Q: What surface of the target does this binder cover?

A: The antibody Fv covers a patch of the thiamine biosynthesis protein ThiS from Bifidobacterium, where a glutamate-rich helix lies beside a loop bearing hydrophobic side chains. Every structure and binding effect discussed here comes from computation, and none has been measured.

Q: Here are the sequences, numbered sequentially along each chain.

Target: MIVNGQRETLEAPISVTELIEERGLRPERVAVELNGDIVPRNKRSEVMLHDGDTVEIVTFVQGG

Starting design: VH: QVQLVQSGAEVKKPGASVKVSCKASGYPIAYGPINWMRQAPGQGLEWMGWIDESKGETKYADKFQGRVTFTLDTSISTAYMELSRLRSDDTAVYYCARFGVFTKAFLYWGQGTLVTVSS VL: DVVMTQSPLSLPVTLGQPASISCRSSQSLLDSNGNTLLHWYLQKPGQSPQLLIYKASNRYSGVPDRFSGSGSGTDFTLKISRVEAEDVGVYYCMQNVQTPYTFGQGTKLEIK

Modelled complex:
């Protein structure tokens, strides 16, 4: 899996919500793109990330 | 956020069974194993086993083999632990927990369910 | 089974002083990927355990930098550089390199 341009090995699928939480990020302060598509905040718990996915996480200083 | 919310406290008589629920949010419950632990009053933590629906697998610690059953209901995002033929030394707080994918540690814990077995 | 042995089991500490907890495993906790699967938890009074240190030495997000973990192979240490009142509780080491997953007996930290 590539996150913000850096390769990270993903040994098991992880939800977008889990990724945000394991990175210590505040969910209301980020936007997430999966393979070029915005992941709506209300879908983050259903959307699973797999090895080979490309994820962009953008942090908002001003809250979004 | 990832959450595990367990059912409320139970009082049982010896010989009965108990079924503790663990409702997950923040991920589909079928992904990754749900582990069960218990803690007798004033004692340490003891691993009971796990259920991994994604692999169709369960693992029970030998001490509980034949008395414990783990199940999942993915339609309501809930895992269950059922312990049968209860005895007084089964009095404990029962926890569900899940590994973090990167940490590989028990990162997400339920709040615990007190099961009291008394005659 | 991997036996996890903690010492001390009771640890009274004066506020602001350092504390050190030892954990010894009966066999190596190194997995096939090079991870050392030794983790530290704090169980505060009346709460579920919470993760402090994962893979021997990594602080989990939000854990104060006064906590540090070290060790390799079979001998591990958790250190608190300056104990605060909020650090009261029972500390557990745990291994998940193989089933059954096992915990140390716990170290009860108290302010004296």
């Amino acid at each position: 899996m590539i996150v913000n341009g850096q390769r990270e090995t993903l040994e098991a699928p992880i939800s977008v919500t889990e990724l945000i939480e394991e990175r210590g990020l505040r969910p209301e302060r980020v936007a997430v793109e999966l393979n070029g598509d915005i992941v709506p905040r209300n879908k983050r718990s259903e959307v699973m990330l797999h090895d080979g996915d490309t994820v962009e996480i953008v942090t908002f200083v001003q809250g979004g | 956020q990832v959450q595990l919310v367990q059912s409320g406290a139970e009082v049982k008589k010896p010989g009965a069974s108990v079924k503790v629920s663990c409702k997950a949010s923040g991920y589909p419950i079928a992904y990754g194993p749900i582990n069960w632990m218990r803690q007798a009053p004033g004692q340490g933590l003891e691993w009971m086993g796990w259920i991994d629906e994604s692999k169709g697998e369960t693992k029970y610690a030998d001490k509980f083999q034949g008395r414990v059953t783990f199940t999942l209901d993915t339609s309501i995002s809930t895992a269950y632990m059922e312990l049968s033929r209860l005895r007084s030394d089964d009095t404990a707080v029962y926890y569900c927990a899940r590994f973090g994918v990167f940490t590989k540690a028990f990162l997400y814990w339920g709040q615990g369910t007190l099961v009291t077995v008394s005659s | 089974d991997v036996v996890m042995t903690q010492s001390p089991l009771s640890l009274p500490v004066t506020l602001g002083q350092p504390a050190s907890i030892s954990c010894r495993s009966s066999q190596s906790l190194l997995d096939s990927n090079g991870n050392t699967l030794l983790h530290w938890y704090l169980q505060k009074p009346g709460q579920s355990p919470q993760l402090l240190i994962y893979k021997a030495s990594n602080r989990y997000s939000g854990v104060p930098d006064r906590f540090s973990g070290s060790g390799s192979g079979t001998d591990f240490t958790l250190k608190i550089s300056r104990v605060e009142a909020e650090d009261v509780g029972v500390y557990y080491c745990m291994q998940n390199v193989q089933t059954p997953y096992t915990f140390g007996q716990g170290t009860k930290l108290e302010i004296k």

Each round starts from the working design, the best so far. What does VH Y27R do?

A: Predicted affinity falls sharply. This CDR-H1 tyrosine rests against target E18, and with arginine the complex has no reliable predicted arrangement. Arginine could in principle pair with glutamate, but that apparently cannot replace the tyrosine's fit.

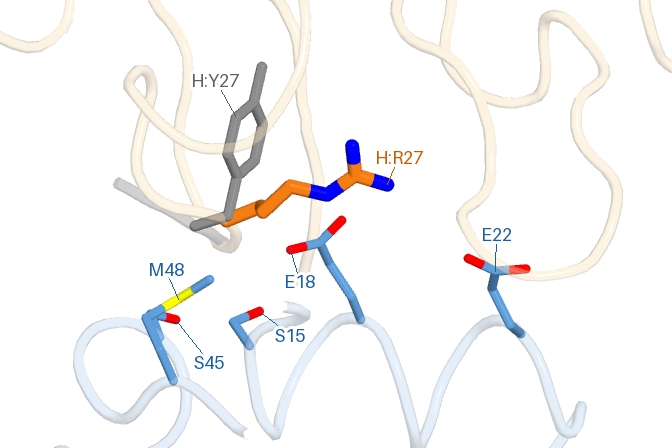
VH Y27R is overlaid on the earlier pose near target S15, E18 and M48, with the old side chain gray, the new one orange and target residues blue. These views use one predicted model apiece and draw its polar contacts as dashes; a bond that most other predictions lack is treated as absent in the text.

Q: What about VH G100K, in CDR-H3?

A: It is predicted to be strongly deleterious. The glycine only grazes target E22, and the lysine variant cannot be placed with confidence. Despite the complementary charge, there may be too little room for a side chain.

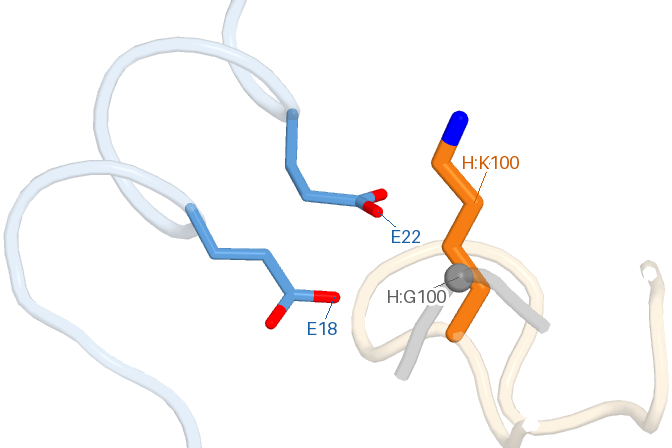
VH G100K is shown with target E18 and E22.

Q: How does VH Y31L+V101T fare?

A: Predicted affinity drops steeply. VH Y31, in CDR-H1, lies against target P13 and M48, while VH V101, in CDR-H3, meets target I14 and makes a backbone hydrogen bond to target E22. No dependable pose emerges for the variant. Losing the ring or adding a hydroxyl could each disturb nonpolar packing.

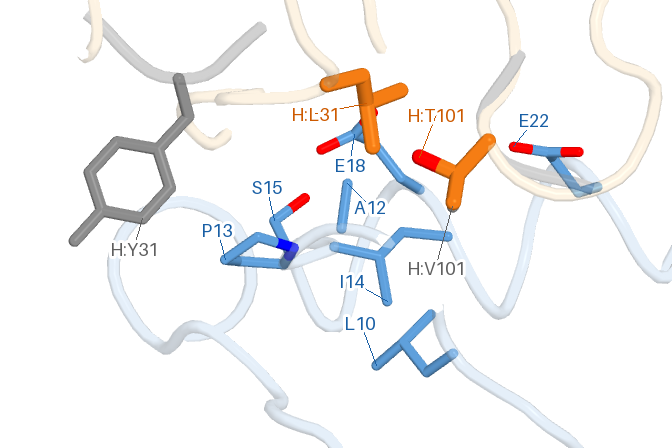
VH Y31L+V101T is overlaid on the earlier pose beside target P13, I14 and E22.

Q: And VH F102L + VL N33K?

A: The pair is predicted to be deleterious. VH F102 nestles among target L10, I14, L19 and E22, with a backbone hydrogen bond to that glutamate. VL N33, in CDR-L1, hydrogen-bonds to target E11. The new contacts are uncertain, and this round cannot separate the mutations.

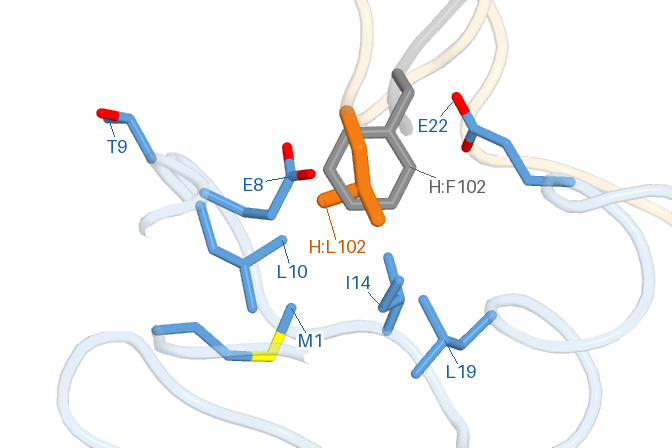
VH F102L appears among target L10, I14, L19 and E22.

Q: What happens with VH Y27T+F102P + VL S61N?

A: A large fall in predicted affinity follows, with no trustworthy pose. The rings facing target E18 and the hydrophobic patch both go, and proline also constrains the backbone and removes its amide hydrogen. VL S61, in CDR-L2, only brushes target G24, so the VH mutations seem likelier causes.

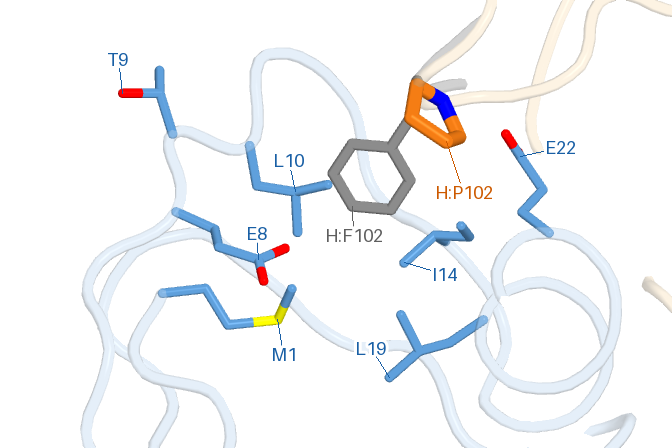
VH F102P is overlaid on the earlier pose near target L10, I14, L19 and E22.

Q: What does VH F99K do?

A: Predicted affinity rises greatly, and this becomes the working design. Neither phenylalanine nor lysine at this CDR-H3 position keeps a steady hold on the target, though VH V101 gains packing against target A12. Lysine might adjust the loop or complement the acidic surface from a distance, but direct contacts do not explain so large a gain.

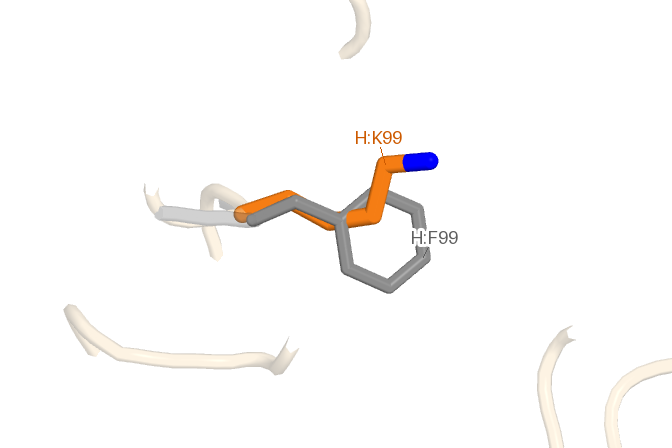
VH F99K is shown with no target residue close enough to draw.

Q: On that background, what about VH F102L alone?

A: It is predicted to be highly deleterious. The phenylalanine's contacts with target L10, I14, L19 and E22 give way to an uncertain pose. Leucine is hydrophobic too, so the patch probably needs the ring's reach and flat shape.

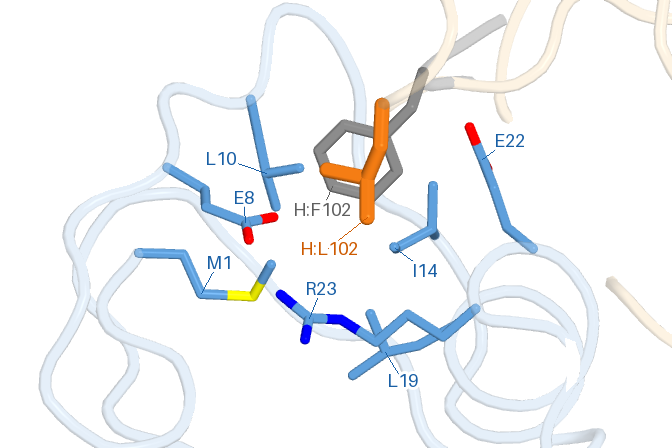
VH F102L is drawn with target L10, I14, L19 and E22.

Q: And in the combination VH F102L+T103I+A105G?

A: Predicted affinity falls. VH L102 keeps target I14 and the backbone bond to target E22, but loses the ring's other packing. VH I103 retains threonine's backbone bond to target E22 and adds packing there. VH 105 has no lasting target contact either way. The poorer coverage by leucine plausibly contributes to the loss.

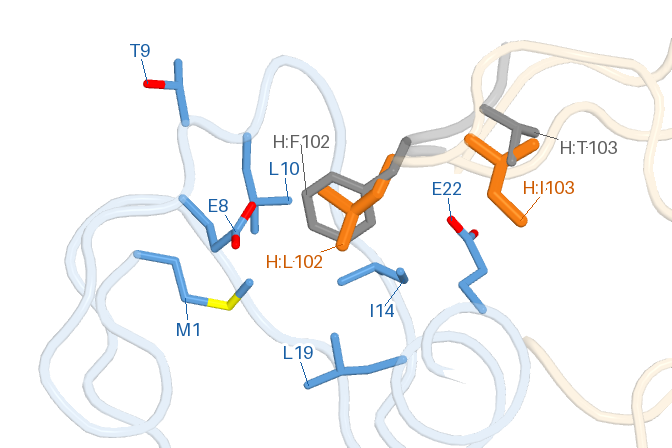
VH F102L+T103I is shown near target L10, I14, L19 and E22.

Q: How about VH V101I?

A: Predicted affinity falls a long way. Valine fits against target A12 and I14 while its backbone bonds to target E22, whereas isoleucine yields no convincing placement. Even one extra carbon may crowd this spot.

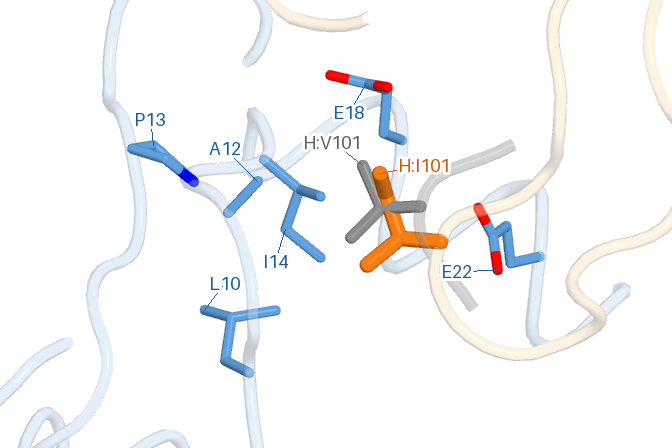
VH V101I appears beside target A12, I14 and E22.

Q: What comes of VH G26I+Y27F+G100S?

A: The set is predicted to be strongly deleterious. VH G26 makes a backbone hydrogen bond to target S15, VH Y27 leans on target E18, and VH G100 skims target E22. The variant's geometry is unresolved. Replacing either glycine could strain a loop, and the lost tyrosine hydroxyl may also matter.

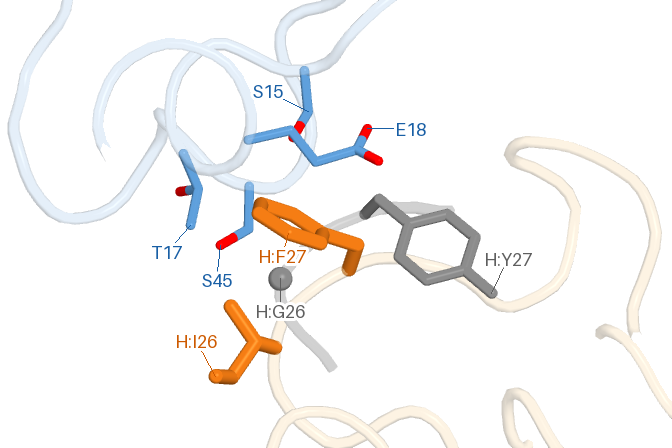
VH G26I+Y27F is overlaid on the earlier pose near target S15, T17 and E18.

Q: And VH G26Y by itself?

A: There is a steep drop in predicted affinity, and no clear pose remains. The backbone bond to target S15 may depend on a close approach, or on a CDR-H1 turn that glycine allows and bulky residues resist.

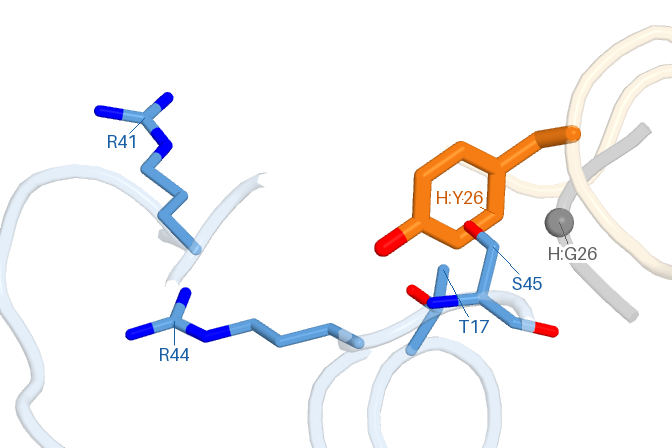
VH G26Y is overlaid on the earlier pose beside target T17, R44 and S45.

Q: What does VH G100L give?

A: Predicted affinity falls heavily. Glycine's glancing contact with target E22 is replaced by no dependable binding arrangement. Since both lysine and leucine fare badly here, size or backbone freedom is a likelier explanation than charge.

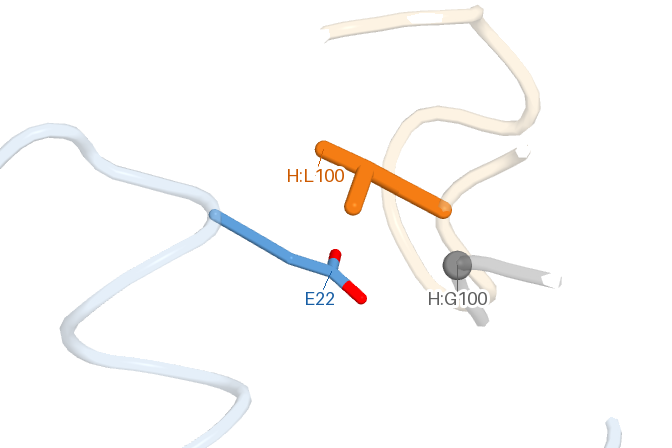
VH G100L is shown with target E22.

Q: What about VH T103I + VL N33Q?

A: This pair is predicted to be beneficial and joins the working design. Isoleucine keeps the backbone bond to target E22 and adds packing, presumably along the glutamate's nonpolar stem. VL N33 by now only brushes target E11, as does glutamine. Elsewhere, VH F102 gains target M1, VH F102 and L107 stop packing against target E22, and VH V101 loses target A12. The contacts point toward isoleucine, but its effect is not isolated.

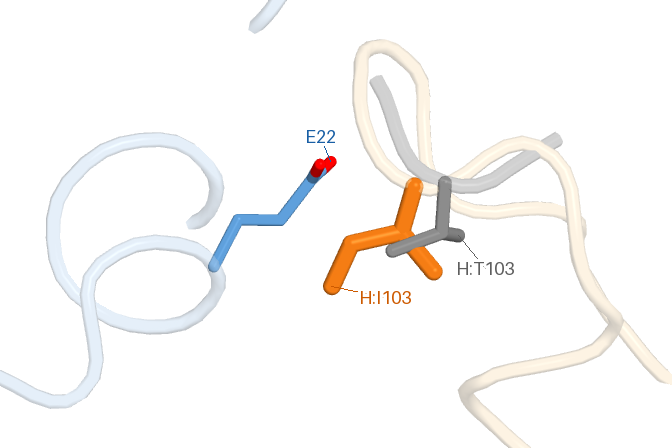
VH T103I is drawn beside target E22.

Q: How does VH A30K+T58I + VL Q33K turn out?

A: Predicted affinity rises, and all three mutations carry forward. Where glutamine hardly reaches target E11, VL K33 lies against it and forms a salt bridge, a natural role for a long, positive side chain. VH 30 in CDR-H1 and VH 58 in CDR-H2 make no steady target contact before or after. The bridge is a plausible cause, though the other mutations may contribute.

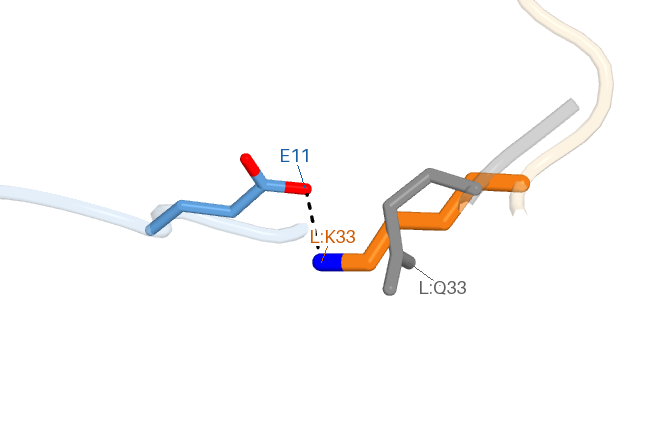
VL Q33K is shown with target E11.

Q: And VH I103L+K104S+Y108L?

A: These CDR-H3 mutations are predicted to be very deleterious together, leaving the pose in doubt. Serine removes the charge with which VH K104 bridges to target E11, and leucine reshapes the side chain against target E22. VH Y108 at this stage only skirts target E18, E21 and E22. The lost charge is a reasonable suspect, without being singled out.

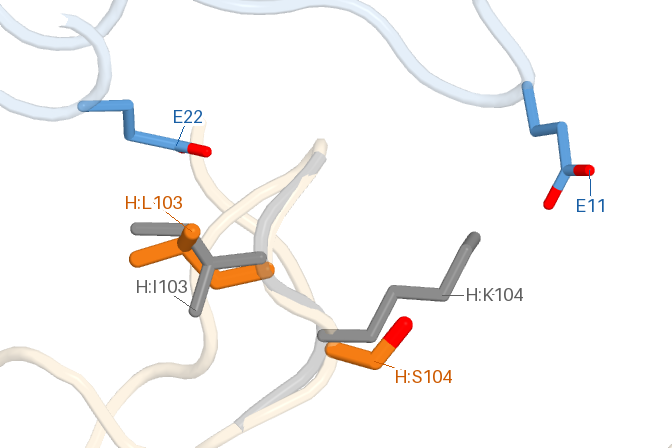
VH I103L+K104S is overlaid on the earlier pose near target E11 and E22.

Q: What follows from VH Y27S+F102Y+I103S?

A: Predicted affinity falls sharply. VH S27 still packs against target E18 and adds a hydrogen bond, but VH R98 loses its salt bridge to that glutamate. VH Y102 hydrogen-bonds to target E8 and packs against target E22, keeping target I14 and L19 but losing M1 and L10. VH S103 retains only the backbone bond to target E22, where VH L107 resumes packing. The new hydrogen bonds apparently cannot repay the lost hydrophobic contacts and charge pair.

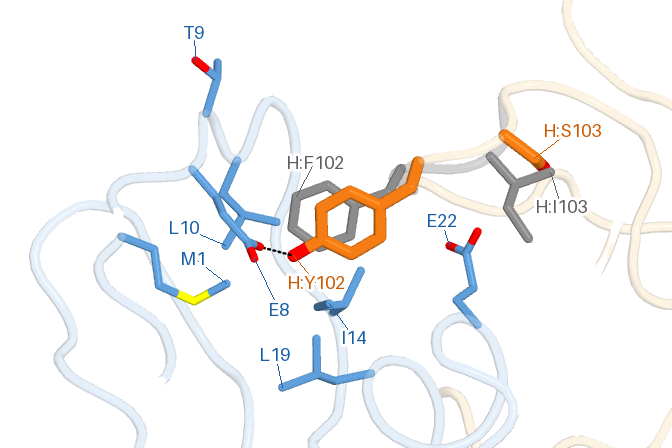
VH F102Y+I103S appears with target M1, E8, L10, I14, L19 and E22.

Q: What about VH Y108D + VL Y60F?

A: A strongly deleterious effect is predicted, with no secure placement. VH Y108 lightly touches target E18, E21 and E22, so aspartate there may be repelled. VL Y60, in CDR-L2, hydrogen-bonds to the backbone of target E21 in the starting design but now just grazes it. The cost of removing its hydroxyl cannot be separated out.

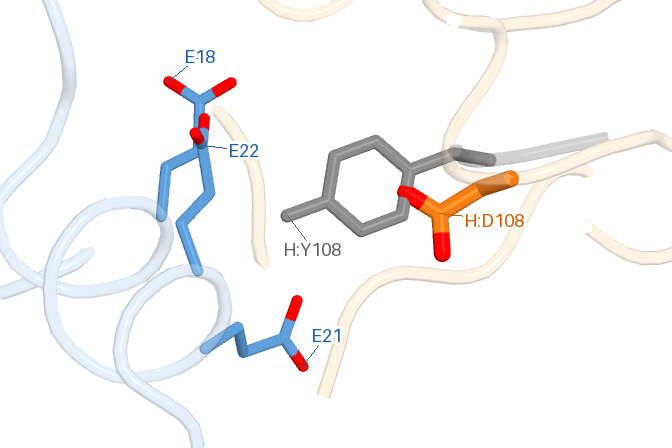
VH Y108D is overlaid on the earlier pose near target E18, E21 and E22.

Q: And VH P28L?

A: Predicted affinity falls. Leucine keeps proline's contact with target M48 and adds target E46, while VH Y27 also reaches target M48. These added contacts do not explain the loss, although proline's rigidity may help shape CDR-H1.

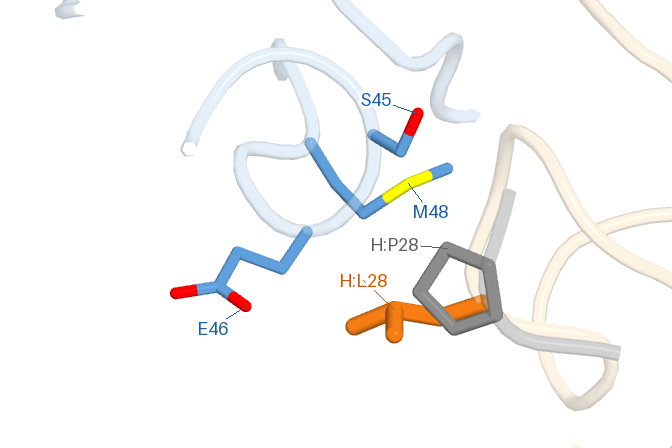
VH P28L is shown beside target S45, E46 and M48.

Q: Which design comes out best overall?

A: It is the one carrying VH A30K+T58I+F99K+T103I + VL N33K. Its predicted affinity is far above that of the start, and its interface is modelled with confidence.

Final design: VH: QVQLVQSGAEVKKPGASVKVSCKASGYPIKYGPINWMRQAPGQGLEWMGWIDESKGEIKYADKFQGRVTFTLDTSISTAYMELSRLRSDDTAVYYCARKGVFIKAFLYWGQGTLVTVSS VL: DVVMTQSPLSLPVTLGQPASISCRSSQSLLDSKGNTLLHWYLQKPGQSPQLLIYKASNRYSGVPDRFSGSGSGTDFTLKISRVEAEDVGVYYCMQNVQTPYTFGQGTKLEIK

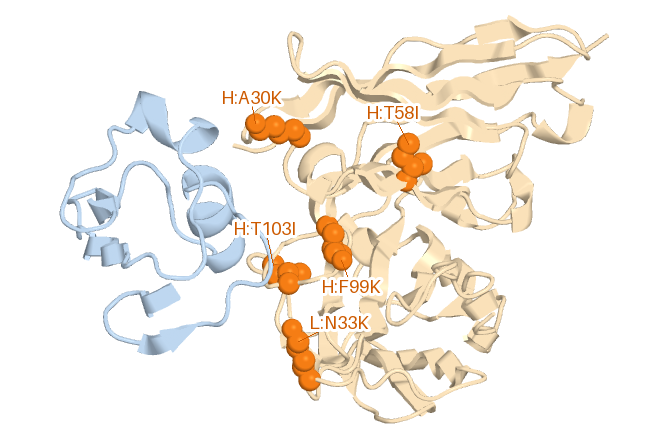
The whole final complex shows the target in pale blue, the binder in pale orange and the side chains that differ from the start as orange spheres.

Q: So what does this target want from a binder?

A: The predictions favor a closely fitted hydrophobic CDR-H3. That means valine at VH 101 against target A12 and I14, phenylalanine at VH 102 across target M1, L10, I14 and L19, and probably isoleucine at VH 103 against target E22, with backbone hydrogen bonds from this stretch to that glutamate.

Around this core they favor positive charge: VH R98 pairs with target E18, and VH K104 and VL K33 with target E11. Lysine at VH 99 gives the clearest predicted gain, apparently indirectly. In CDR-H1, they favor keeping VH G26 at target S15, VH Y27 on target E18, VH P28 on target M48, and VH Y31 on target P13 and M48.

They disfavor bulk in place of VH G26 or G100, a larger residue at VH 101, and replacement of VH Y27, P28 or F102. Less certainly, they argue against negative charge near the acidic helix and against trading hydrophobic packing for extra hydrogen bonds.